The target is the Defence against restriction A N-terminal domain-containing protein from Enterobacteriaceae.

Target sequence: MYKDHFPQACPSSIKEGLSCWRVFIDMDVDNPSKIKTSVELIEVGVKTIRMKKNAAEGSEKTVFLVDKIPGITFIKIRPSDKKPSVWNTSISSFYKHDVEIGKTFPVGIRTTKSAAFRTATKKVEQSMQEYTDTIAKLENDYVKNETEIAEYKNELAAYQTILQTLKRMAKRHLKQ

Starting minibinder: MTKKQLDKLGKRLLEHLQDKLDSGEITREEWKERVAEYNELKKQQDKMSPDTYQKKLEALIDKYK

Every structure and binding outcome described here comes from computation, not experiment.

Problem: What does K11→Q, in the binder's first helix, do to binding?

Solution: Predicted affinity falls. Binder K11 rests against target D26 and forms a salt bridge with it, while the glutamine variant cannot be placed reliably. The missing positive charge is a likely cause.

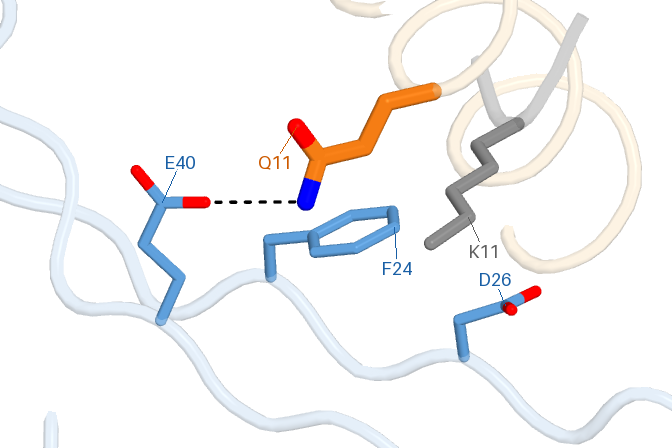
K11→Q beside target F24, D26 and E40, with the old side chain gray, the new one orange and target residues blue. Here and below, any dashes link polar atoms that lie close in one sampled model; the text counts only contacts that most of the models share.

Problem: How does K11→N fare at the same position?

Solution: It is predicted to bind far worse than the starting design, again without a dependable pose. Asparagine also gives up the charge, and its shorter side chain may be even less able to reach target D26.

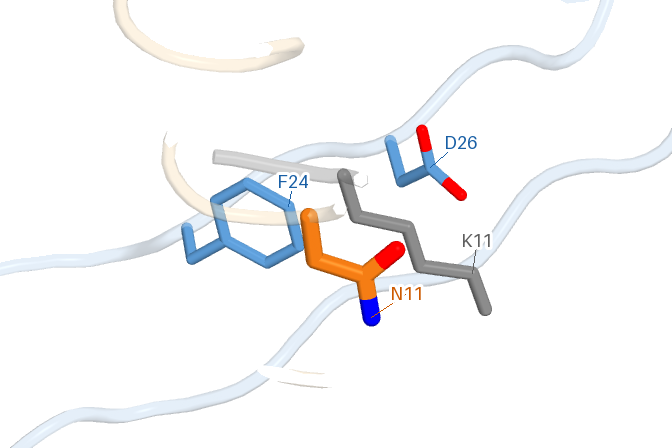
K11→N with target F24 and D26.

Problem: What follows from I61→F in the binder's third helix?

Solution: Predicted affinity hardly moves. Either hydrophobic side chain lies against target F94. Other contacts trade off: binder L14 meets target D26 and D28 while binder L13 leaves F94, and binder R28 exchanges a hydrogen bond to target Y152 for a salt bridge to E151.

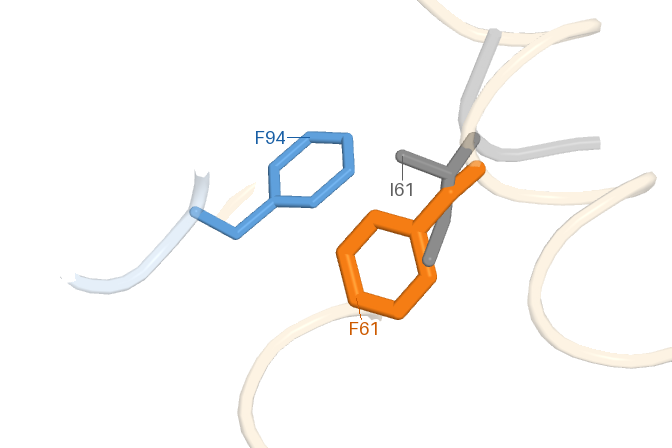
I61→F with target F94.

Problem: Does G24→A, in a binder loop, matter?

Solution: It is probably disfavored by the calculation. Glycine makes no consistent target contact and the variant's placement is uncertain, so contacts offer no explanation. The loop may need glycine's backbone freedom.

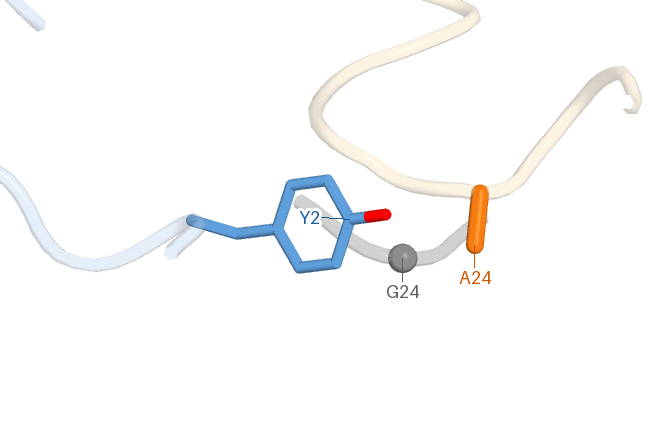
G24→A with target Y2.

Problem: What is the effect of R28→V in the binder's second helix?

Solution: This substitution is expected to hurt badly. Arginine hydrogen-bonds to target Y131 and Y152, leans on the Y152 ring and pairs with E155. The variant has no convincing pose, plausibly because short, nonpolar valine cannot replace that network.

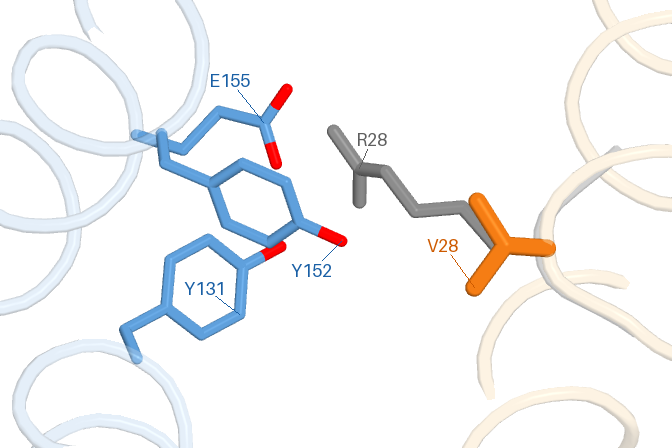
R28→V overlaid on the earlier design's pose, with target Y131, Y152 and E155.

Problem: How does the binder respond to L13→K in its first helix?

Solution: Predicted affinity falls steeply. Leucine sits against target F94, and no reliable arrangement emerges with lysine. Placing a charge by that hydrophobic ring is probably costly. The starting design remains the parent, the design on which the next step builds.

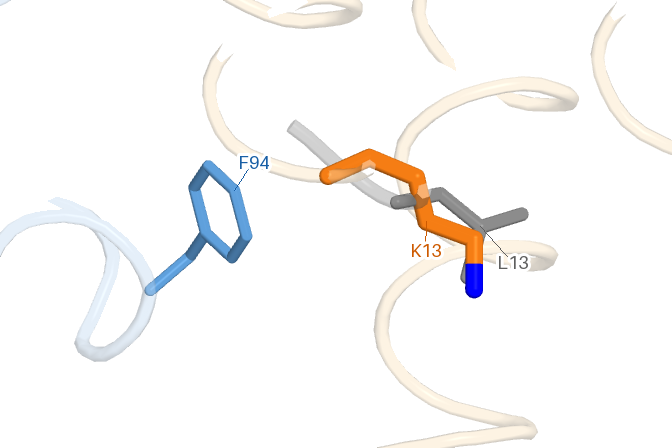
L13→K with target F94.

Problem: D22→E lengthens an acidic side chain late in the binder's first helix. What happens?

Solution: The variant is predicted to bind better and becomes the parent. Glutamate keeps the salt bridge to target K123, adding a hydrogen bond to Y159 and a backbone-to-backbone one with Y2. Binder K65 also gains a hydrogen bond to target S93, while binder R28 loses its bond to Y152. The helix end may now fit more snugly.

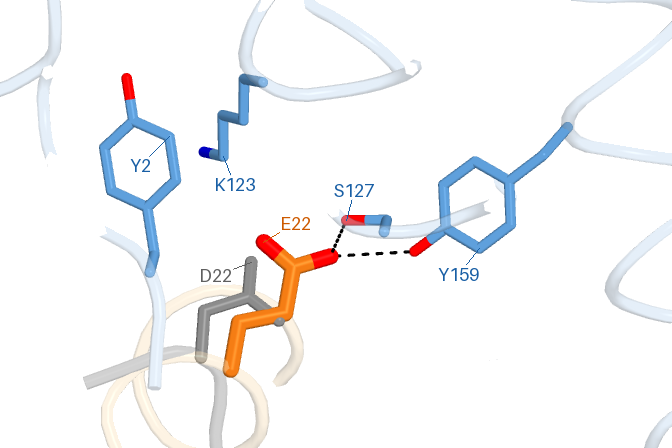
D22→E with target Y2, K123, S127 and Y159.

Problem: What does I61→Y do in this parent's third helix?

Solution: It is strongly disfavored by the calculation. Isoleucine contacts target F94, whereas the tyrosine variant finds no trustworthy pose. Phenylalanine is tolerated in the earlier parent, so the trouble may be accommodating the hydroxyl rather than the ring.

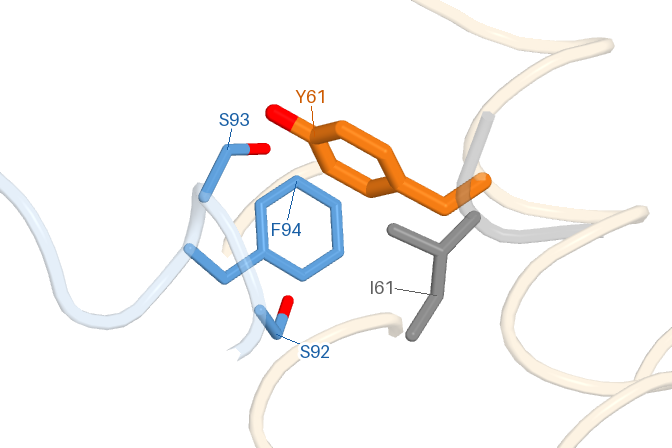
I61→Y overlaid on the parent's pose, with target S92, S93 and F94.

Problem: K42→E reverses a charge in the binder's second helix. What is the result?

Solution: Predicted affinity drops sharply. Neither residue consistently touches the target, but binder R12 loses its contacts with target F24, D67 and Y95. New hydrogen bonds, from R12 to the target F94 backbone and from binder R28 to target Y131, apparently fail to compensate. The effect seems indirect, perhaps through repulsion from the target's acidic residues.

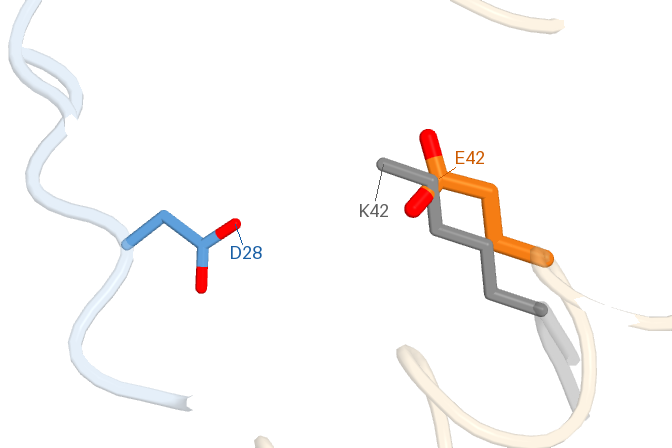
K42→E with target D28.

Problem: How does R12→Y, in the binder's first helix, compare with the parent?

Solution: It is predicted to bind far better and is carried forward. Arginine contacts target F24, F94 and Y95 and pairs with D67, but lies near positively charged R22. Tyrosine keeps the aromatic contacts, adds packing against D67 and I69, and hydrogen-bonds to both R22 and D67. Relieved repulsion and fuller packing probably outweigh a lost hydrogen bond between binder N39 and target D30.

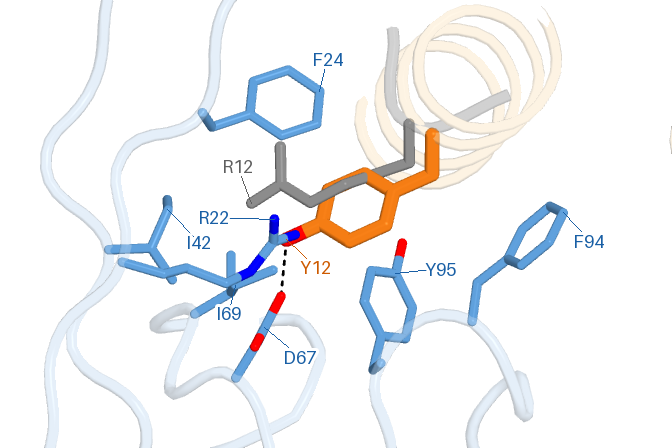
R12→Y with target R22, F24, D67, I69, F94 and Y95.

Problem: What comes of E15→Q, one turn along the same helix?

Solution: The calculation has no clear preference, and the parent keeps E15. Glutamine stays against target F24 and trades the R22 salt bridge for contact with D26 and a hydrogen bond to E40. The pose shifts, with binder L14 and Q18 gaining contacts as K8 and K11 lose some, so the changes may cancel.

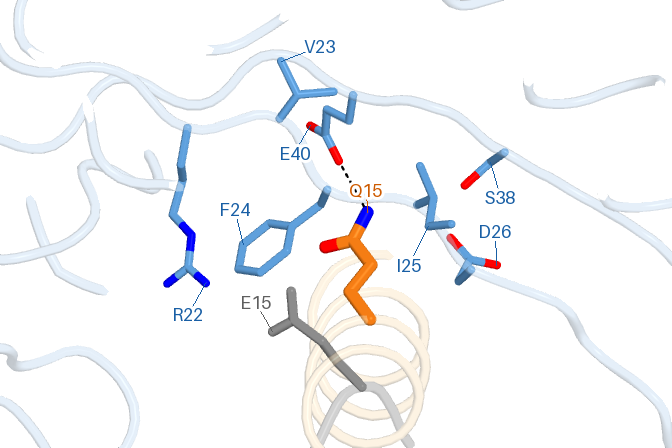
E15→Q with target R22, F24, D26 and E40.

Problem: Returning to binder position 22, what does E22→N do?

Solution: Predicted binding is about the same, and E22 stays. Asparagine still touches target Y2 but loses the links to K123 and Y159, and binder Q18 also loses its hydrogen bond to Y159. This suggests that contact with Y2, which the original aspartate lacks, matters more than charge or length.

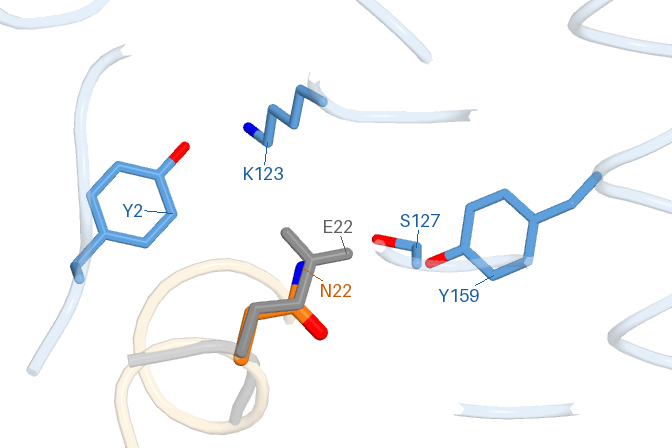
E22→N with target Y2, K123, S127 and Y159.

Problem: L14→R puts a charge on the binder's first helix. How does this step turn out?

Solution: Predicted affinity rises, making this the new parent. Leucine has no lasting target contact, whereas arginine forms salt bridges with target D26 and D28 and lies against the latter. Its long, positive side chain appears well matched to this acidic patch.

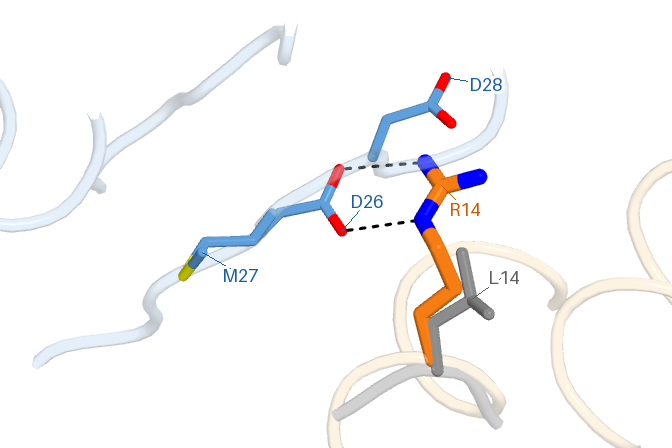
L14→R with target D26, M27 and D28.

Problem: What about S23→R, at the end of that helix?

Solution: It is expected neither to help nor to hurt, and is not kept. Serine only grazes target M1 and Y2. Arginine rests against Y2 but gains no salt bridge, and the added contact seems to count for little.

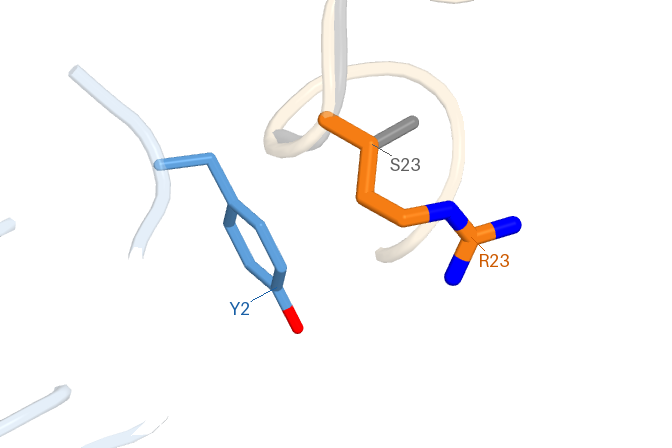
S23→R with target Y2.

Problem: What happens with Y12→E in the binder's first helix?

Solution: The variant is predicted to bind worse, so Y12 stays. Glutamate pairs with target R22 and still touches F24, F94 and Y95, but loses I69 and brings its negative charge near D67. This mirrors arginine: between oppositely charged target residues, either charge probably meets some repulsion.

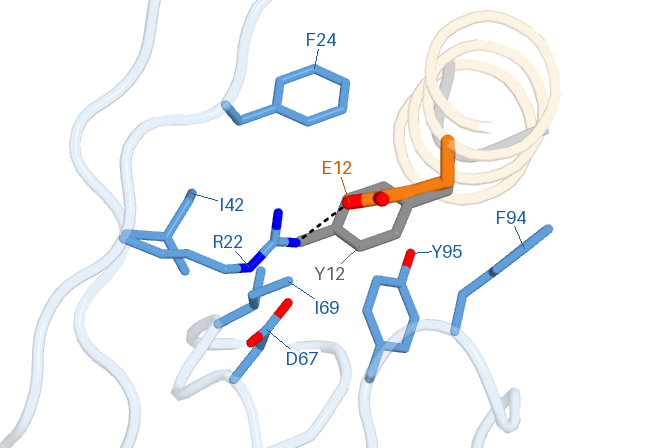
Y12→E with target R22, F24, D67, I69, F94 and Y95.

The best-ranked variant carries R12→Y + L14→R + D22→E and is predicted to bind far better than the start, with a confidently modelled interface.

Final sequence: MTKKQLDKLGKYLREHLQDKLESGEITREEWKERVAEYNELKKQQDKMSPDTYQKKLEALIDKYK

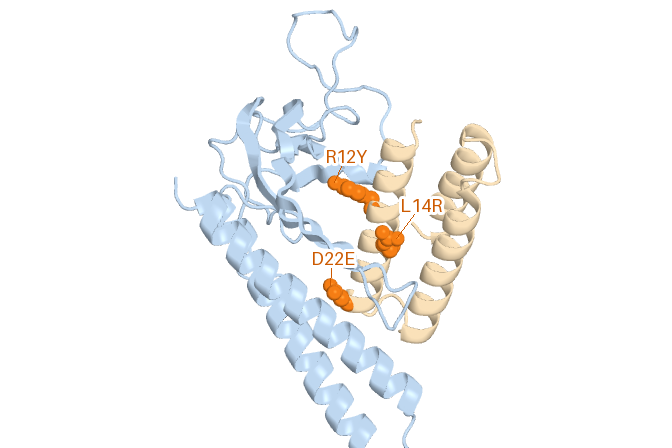
The final complex, with the target pale blue, the binder pale orange and side chains that differ from the start as orange spheres.

The predictions favor a binder whose first helix carries most of the interface. At binder position 12 they prefer tyrosine, a neutral ring that packs among target F24, I69, F94 and Y95 while hydrogen-bonding to R22 and D67. They favor long, positive side chains at binder 11 and 14, by the target's D26 and D28 patch, and arginine at binder 28, facing target Y152 and E155. Target F94 is best met by nonpolar residues: leucine at binder 13 and isoleucine or phenylalanine at 61. At binder 22, glutamate and asparagine both touch target Y2 and fare similarly.

The calculations argue against a charge at binder 12, neutral amides at 11, lysine at 13, valine at 28 and tyrosine at 61. Even away from steady contacts, they favor lysine over glutamate at binder 42, and probably glycine over alanine at 24.